# Reading a nanobody interface on a thioredoxin family protein

The surface of interest here is a mixed one. Exposed strands offer a run of nonpolar side chains flanked by lysines, a neighbouring helix adds an arginine beside more nonpolar residues, and short loops at the edges carry acidic and polar groups. A binder that covers this patch has to satisfy both greasy and charged neighbours at once.

The target is a thioredoxin family protein from an unclassified Flavobacterium, and the sequence shown may be one domain of it. The binder is a nanobody, a single antibody domain that makes most of its contacts through three loops, CDR1, CDR2 and CDR3. Both chains are numbered sequentially from their first residue, not by an antibody scheme.

Target sequence: MAWSLFKSADEPANNIASFWIPLTASVQLNELLSASKEGFVLVFKHSTRCGISKNALKYFEKELDEVAQNNCYYLDLLNYRPVSNDIAQQWEVEHQSPQLIVLKDGKVLFSASHEQIDAKVVNRLYQI

Starting binder sequence: QVQLQESGGGLVQAGGSLRLSCAASGIIYNIIFMAWYRQTPGKQRERIAIIYSGGITGYVDSVKGRFTISRDDAKNTMYLQMNSLIPEDTAVYYCNLLALTSERPEDFWGRGTQVTVSS

Computed backbone of the complex, before any changes:
């Protein structure tokens, strides 16, 4: 649909880094927990209409080390609110926007929101 | 303000054991991980063991199987049990804590404790 393409092109999401994997369905949540048993999994919850959320995403992408980019999921809060609700219920993480959630060994390692989102914290997890 | 103090270092013969302690004082919220680093003269500080807030641990290959990191939440203390020590383990050992505060992530470091392994 041409309107659907304009909507997608009009949103900042077409400027996001290529390493993001879309998180669009609640069935993926168990897949993410399983993947976290092999390494870290990052979930970035983002609102494409919010300047604060866009800035947080931009700075996070810019500072995140390449080693950390293999299991990064992006949740578009405008289009996939039910998935965000399921995260809050199933993972017991209070919803915030923007929000970074880090998974390891099938559970939440930590979460951060707003100005507390910092790629350098994630990079420190990979330094051994 | 948060302060970290290492103890338990000293001189030990090869094959011996030491237990390092890192006592934390002050108010600490939202700990992400605690870790042990070591540094030999002329080299960069190396992280050798880590324990995340959820209890998951990690080690570099050179110490895996010989060193064990643990924590006692009641005492606000982290430990490094070092067994089967070799002269190459000689270094200054540093305690590190990364916390997520309301304003920003913060690193806290101890002053270090010397471990010397003689043959």
């Amino acid at each position: 649909m041409a309107w659907s393409l304009f909507k997608s092109a009009d949103e900042p999401a077409n400027n996001i880094a290529s390493f993001w994997i879309p998180l669009t369905a609640s069935v993926q949540l168990n897949e993410l927990l399983s993947a976290s048993k092999e390494g870290f999994v990052l979930v970035f919850k983002h609102s494409t209409r919010c300047g604060i959320s866009k800035n947080a995403l931009k700075y996070f992408e810019k500072e995140l080390d390449e080693v950390a980019q293999n299991n990064c999921y992006y949740l578009d809060l405008l289009n996939y609110r039910p998935v965000s609700n399921d995260i809050a219920q199933q993972w017991e993480v209070e919803h915030q926007s923007p929000q970074l959630i880090v998974l390891k060994d099938g559970k939440v390692l930590f979460s951060a929101s707003h100005e507390q989102i910092d790629a350098k914290v994630v990079n420190r997890l990979y330094q051994i | 303000q948060v302060q970290l103090q290492e103890s338990g270092g000293g001189l030990v013969q090869a094959g011996g054991s030491l237990r390092l302690s890192c006592a934390a004082s002050g108010i600490i919220y939202n700990i992400i991980f605690m870790a042990w680093y070591r540094q030999t003269p002329g080299k960069q500080r190396e992280r050798i063991a880590i324990i995340y807030s959820g209890g998951i641990t990690g080690y570099v290959d050179s110490v895996k199987g010989r060193f064990t990191i643990s924590r006692d939440d009641a005492k606000n203390t982290m430990y490094l049990q070092m067994n089967s020590l070799i002269p190459e383990d000689t270094a200054v050992y540093y305690c590190n804590l990364l916390a997520l505060t309301s304003e920003r992530p913060e690193d806290f470091w101890g002053r270090g404790t010397q471990v010397t392994v003689s043959s």

Every structure and every outcome below is a structure prediction model's opinion of the interface; nothing was measured at the bench.

In the modelled starting complex, binder residue I32 in CDR1 sat against target F110, while its neighbour F33 lay over target R124 and L125. In CDR2, binder I50 touched target I128, Y52 reached F40 and L125, and I56 rested on K104 and D105. In CDR3, binder D107 formed a salt bridge with target R124, and N96 hydrogen-bonded to the same arginine. Each variant below was built on the baseline, meaning the best design so far.

## 1. I32V

The first variant carried I32V, a replacement in CDR1. The complex formed by the target and this binder was likely tighter than with the baseline, by a plain margin. I32 had touched target F110; V32 kept that contact and added V121. Elsewhere the binder gave up some contacts, including a hydrogen bond from the side chain of Y52 to the backbone of L125. Valine is smaller than isoleucine but still nonpolar, so it may simply have suited this greasy spot better, although the mixed changes elsewhere leave that uncertain. V32 joined the baseline.

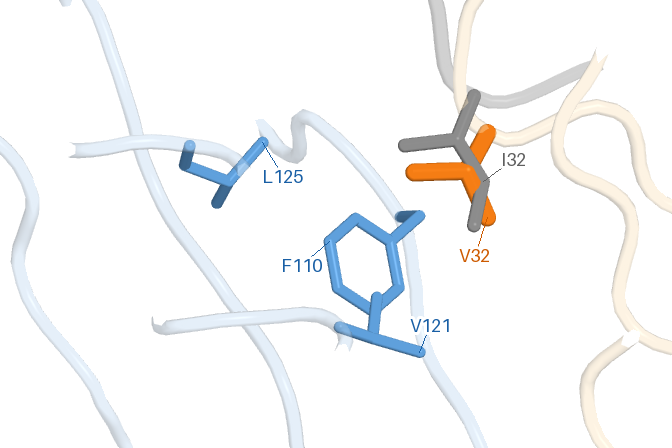
Close-up of I32V, with the old side chain in gray, the new one in orange and target residues F110, V121 and L125 in blue. These views use one predicted model apiece and draw its polar contacts as dashes; the description keeps to bonds found in a majority of the models.

## 2. L100V

The next replacement was L100V, in CDR3. Upon this change, the complex with the target was predicted to form less readily. L100 had nestled against target A112 and Q116. The model gave no trustworthy placement for V100, so its new contacts cannot be read. Valine is shorter than leucine and branches closer to the backbone, which may have left this spot less well filled. The baseline kept L100.

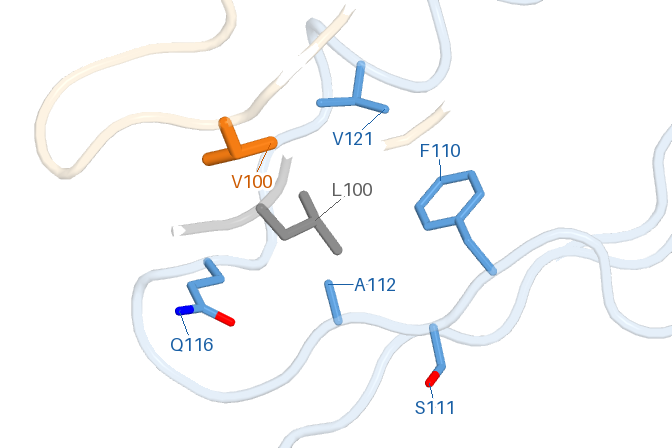
Close-up of L100V near target residues F110, S111, A112, Q116 and V121.

## 3. G54P

This variant carried G54P, in CDR2. In the model's view, the replacement rendered the binder stickier toward the target. G54 had no side chain to offer and met the target through a hydrogen bond from its backbone to K107. P54 instead placed its ring against target L109. The neighbouring S53 lost its side-chain hydrogen bond to the backbone of L109, so the gain was not free. A likely reason is that proline supplied nonpolar surface beside a nonpolar leucine, where glycine had none. P54 was carried forward.

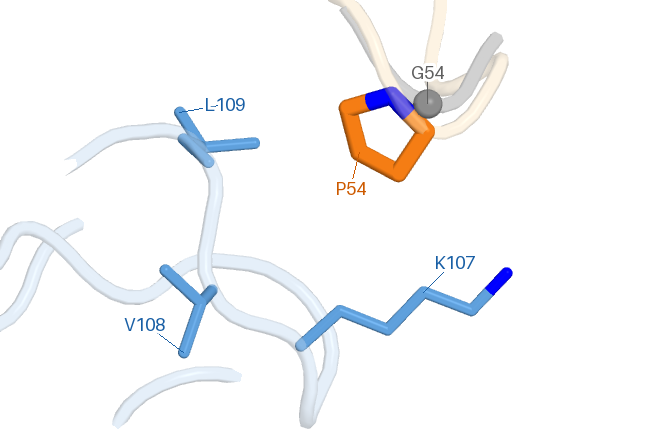
Close-up of G54P near target residues K107, V108 and L109.

## 4. I56K

I56K also fell in CDR2. The predicted outcome was a loss of binding to the target. I56 had lain against target D105 and K107. K56 stayed by D105 and formed a salt bridge with it, but no longer touched K107. Binder Y52 also lost its contact with L125, and L100 its contact with Q116. A charged side chain must shed water to settle into an interface, and the new salt bridge may not have repaid that cost. I56 stayed in the baseline.

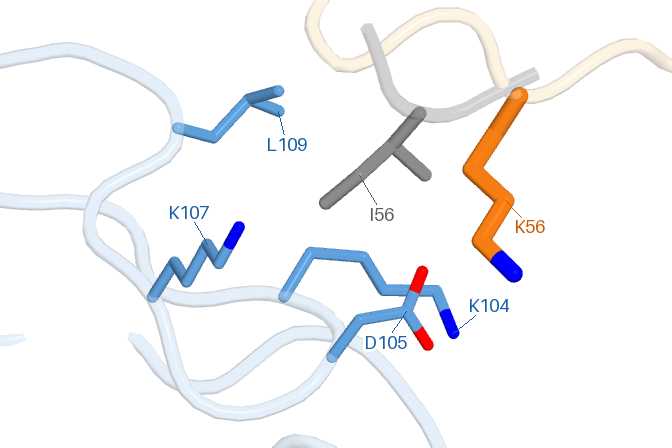
Close-up of I56K near target residues K104, D105, K107 and L109.

## 5. F33P + D107E

Two replacements came together here: F33P in CDR1 and D107E in CDR3. With both, the association of this binder with the target seemed, in the prediction, to deteriorate badly. F33 had covered target R124 and L125, and D107 had held a salt bridge with R124. Neither P33 nor E107 was placed reliably, so the new contacts are unknown. Proline lacks the broad aromatic ring of phenylalanine, while glutamate keeps the charge of aspartate on a longer arm. Either change could have disturbed the region around R124, and this variant cannot say which did. The baseline was unchanged.

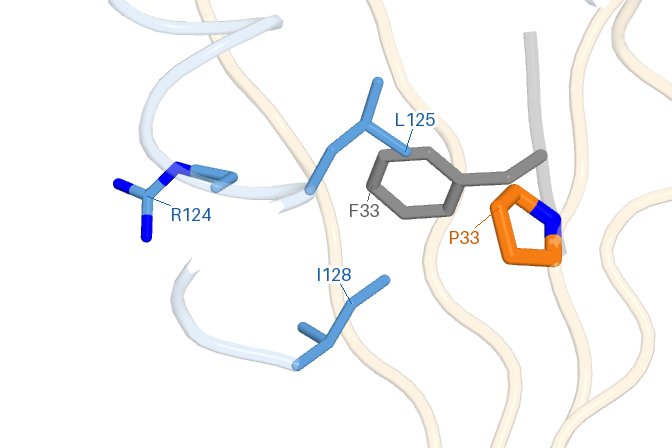
Close-up of F33P near target residues R124, L125 and I128.

## 6. I56D

Position 56 in CDR2 was changed again, this time by I56D. Think of it as a predicted downgrade to binding, and a large one. The isoleucine had touched target D105 and K107; the aspartate had no dependable position in the model. Its negative charge might have been welcome near K107 but not near D105, and the nonpolar contact of isoleucine was probably lost. I56 remained in place.

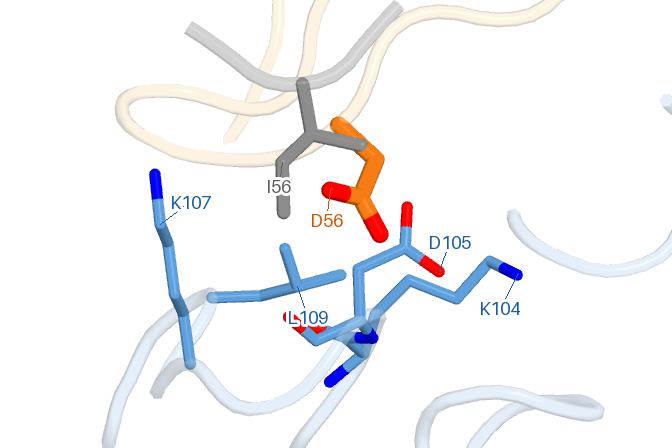
The I56D variant laid onto the earlier design's pose, near target residues K104, D105, K107 and L109.

## 7. I56R

I56R placed a long, positively charged side chain at the same CDR2 position. The complex was likely much looser than with the baseline. As with lysine, R56 kept touching target D105 and made a salt bridge with it, while the contact that I56 had with K107 disappeared. The pairing of opposite charges was therefore present, yet the prediction was still poor. As before, the cost of stripping water from a charged group may have outweighed it. The baseline again kept I56.

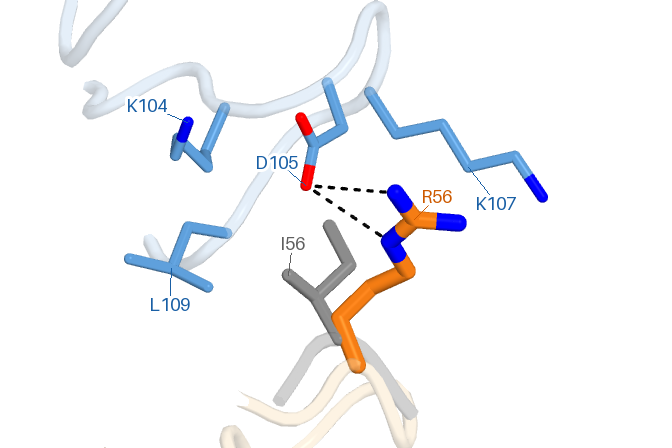
Close-up of I56R near target residues K104, D105, K107 and L109.

## 8. Y52L + P54F

This variant joined two CDR2 replacements, Y52L and P54F. Upon the pair, the complex with the target was predicted to form more readily. Y52 had touched target F40, L109 and L125; L52 kept the first two and lost L125. P54 had met only L109, whereas F54 spread over K107, V108 and L109. The larger aromatic side chain may have covered more of the strand, but the two changes were never separated, so neither can be credited alone. Both L52 and F54 entered the baseline.

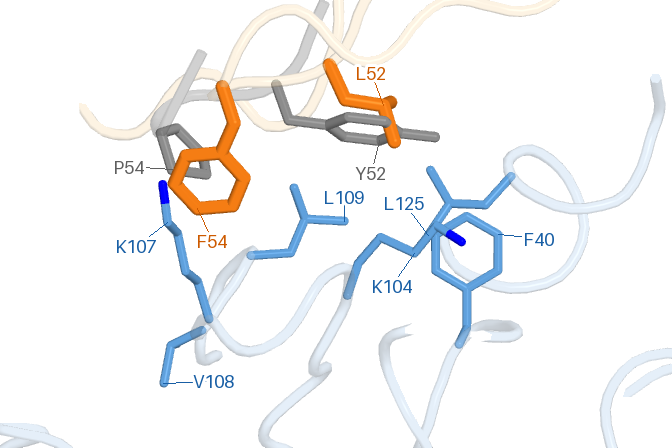
Close-up of Y52L + P54F near target residues F40, K104, K107, V108, L109 and L125.

## 9. L52V + L100Q

L52V in CDR2 was paired with L100Q in CDR3. By the model's reckoning, the pair rendered the binder far less sticky toward the target. V52 touched the same target residues as L52, F40 and L109. L100 had rested on F110, A112 and Q116; Q100 instead hydrogen-bonded through its side chain to the backbone of S111. Binder Y37 also lost its hydrogen bond to R124. Exchanging a nonpolar side chain for a polar one at position 100 may have hurt, though the pairing prevents a firm assignment. Both leucines stayed.

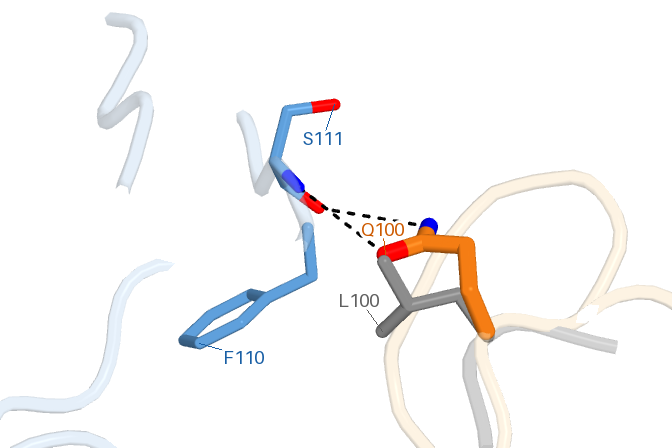
L100Q, with the old binder laid onto the new pose, near target residues F110 and S111.

## 10. R104G

R104G removed a long, positively charged side chain from CDR3. The predicted outcome was a gain in binding to the target. R104 had made only marginal contact with target E115 and Q116, and G104 did no more. Elsewhere, binder L98 lost its contact with R124. These contacts do not account for the improvement. They show only that the arginine, despite an acidic residue nearby, had no strong partner to lose. G104 became part of the baseline.

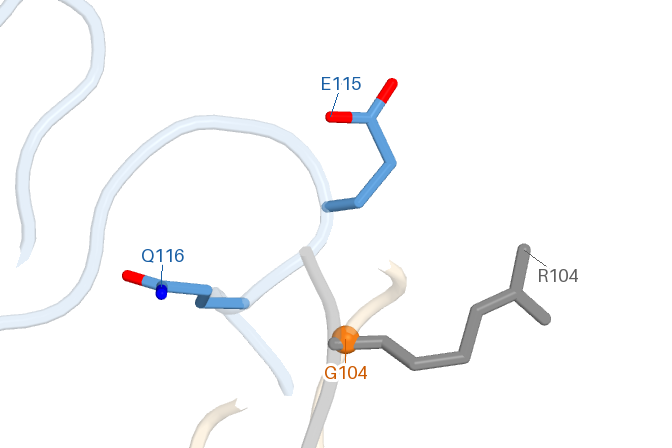
Close-up of R104G near target residues E115 and Q116.

## 11. E106G

E106G was another CDR3 replacement. With it, the association of this binder with the target seemed to improve, according to the prediction. Neither E106 nor G106 had a steady contact with the target. The differences lay elsewhere: V32 gained L109, F33 gained I128, and the side chain of S53 hydrogen-bonded to the backbone of L109, while R47 lost several contacts. Glycine allows a loop more freedom, which might have let the binder settle differently, but the contacts do not prove it. G106 was kept.

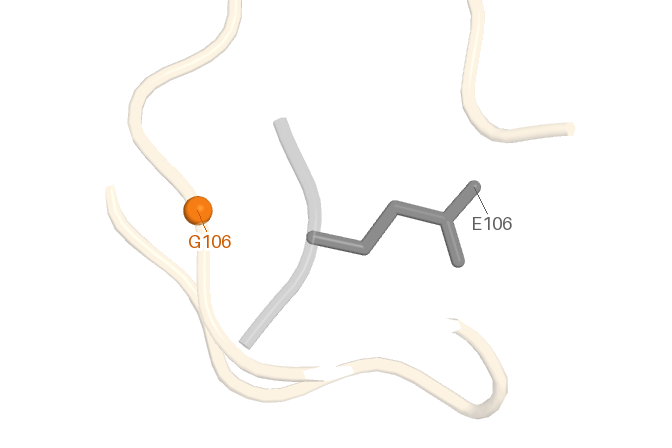
Close-up of E106G, where no target residue lies close enough to be drawn.

## 12. L100I

L100I returned to position 100 in CDR3. Think of it as a predicted downgrade to binding. L100 had sat against target A112; I100 touched Q116 instead, and the backbone hydrogen bond from neighbouring T101 to Q116 was lost. Isoleucine is as nonpolar as leucine and equal in size, so the difference may lie in shape, since it branches closer to the backbone. The baseline kept L100.

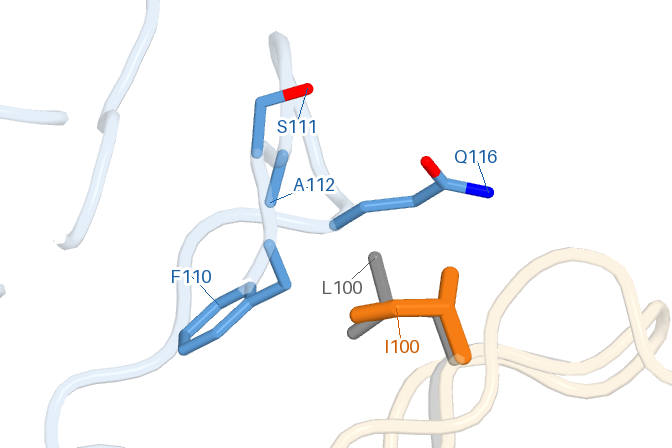
Close-up of L100I near target residues F110, S111, A112 and Q116.

## 13. S53T + F54I

Two adjacent CDR2 residues changed together, S53T and F54I. The complex was likely no different from the one the baseline formed. S53 had hydrogen-bonded through its side chain to the backbone of target L109; T53 touched L109 without that bond. F54 had covered K104, D105, K107, V108 and L109, while I54 kept K104, K107 and L109. Isoleucine still offered nonpolar surface, which may have been enough, but one change could also have masked the other. The baseline stayed as it was.

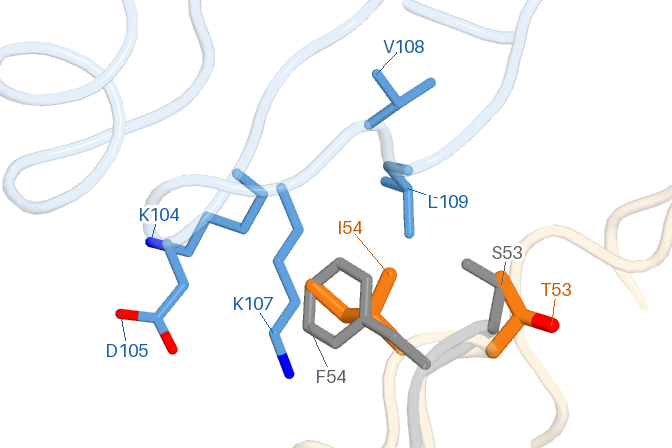
Close-up of S53T + F54I near target residues K104, D105, K107, V108 and L109.

## 14. F33L

F33L changed a CDR1 position, this time alone. Upon this replacement, the complex with the target was predicted to form less readily. F33 had spanned target R124, L125 and I128; L33 kept only I128. New contacts from R47 to I128 and from S53 to L109 did not make up the difference. Leucine is nonpolar but lacks the flat aromatic ring, which probably covered R124 and L125 better. F33 remained.

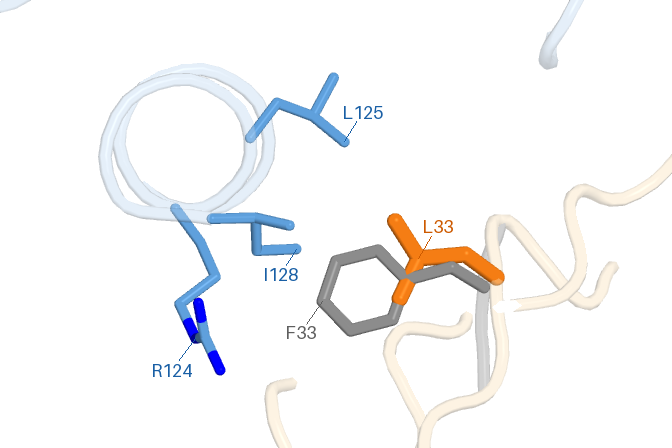
Close-up of F33L near target residues R124, L125 and I128.

## 15. L98A

L98A trimmed a CDR3 side chain to a single carbon. In the prediction, it rendered the binder much less sticky toward the target. L98 had filled the space beside target V121, R124 and L125, whereas A98 only grazed R124. R47 gained side-chain hydrogen bonds to the backbone of R124 and Q127, yet the outcome was still poor. The simplest reading is that alanine was too small to replace the lost nonpolar contact. The baseline kept L98.

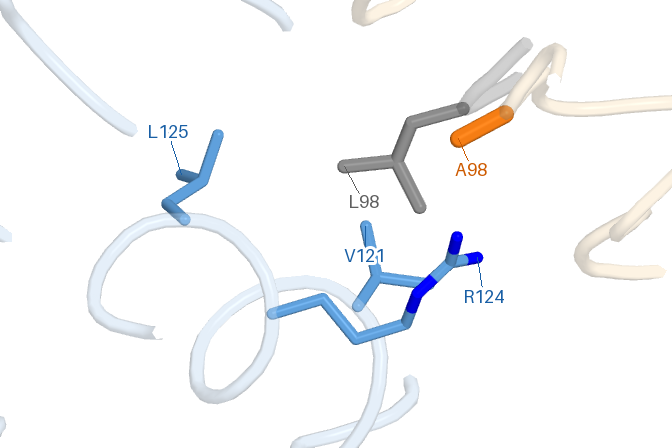
Close-up of L98A near target residues V121, R124 and L125.

## 16. G104Y

G104Y put a large aromatic side chain at a CDR3 position that held glycine in the baseline. The predicted outcome was a loss of binding to the target. Y104 made only slight contact with target E115 and Q116, little more than G104 had. Meanwhile V32 lost L109, F33 lost I128, and S53 lost its hydrogen bond to the backbone of L109. The bulk of tyrosine may have shifted the binder without earning a solid contact in return. G104 stayed.

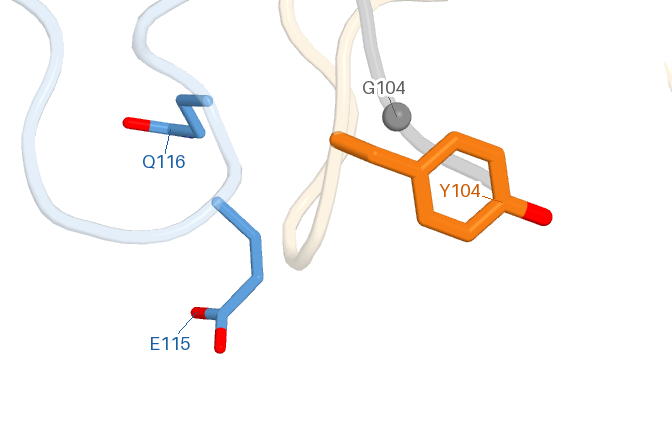
Close-up of G104Y near target residues E115 and Q116.

## The final design

The best design overall was the baseline set by E106G. It carries I32V, Y52L, G54F, R104G and E106G relative to the start, and was predicted to bind far better than the starting binder.

Final binder sequence: QVQLQESGGGLVQAGGSLRLSCAASGIIYNIVFMAWYRQTPGKQRERIAIILSFGITGYVDSVKGRFTISRDDAKNTMYLQMNSLIPEDTAVYYCNLLALTSEGPGDFWGRGTQVTVSS

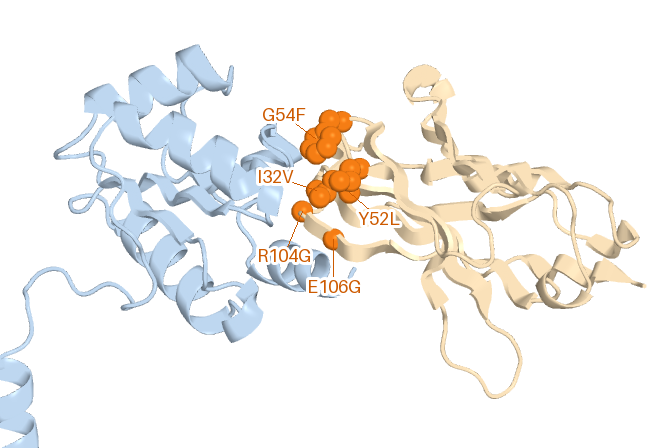
The whole final complex, with the target in pale blue, the binder in pale orange and the side chains that differ from the start as orange spheres.

## What this target wants from a binder

The predictions favor a nonpolar core with a few well-placed polar contacts. Around target R124, L125 and I128, they favor the aromatic ring of F33 over leucine, and a full-sized leucine at position 98 over alanine. Leucine also suits position 100, near A112: valine and isoleucine each did worse alone, and glutamine did worse alongside L52V.

Along the target strand around L109, nonpolar side chains are favored at binder positions 32, 52 and 54. Valine beat isoleucine at 32, and proline beat glycine at 54. The case for leucine at 52 and phenylalanine at 54 rests on a joint change. Position 56 should stay nonpolar, since lysine, arginine and aspartate all lowered the prediction, even when a salt bridge to D105 formed.

Target R124 is served by D107 through a salt bridge and by N96 through a hydrogen bond. Keeping both is sensible, but neither was tested on its own. Glycine is favored at 104 over arginine and tyrosine, and at 106 over glutamate, for reasons the contacts leave open. What to avoid, then, is charge at position 56, undersized side chains at 98, and bulk at 104 that finds no firm partner.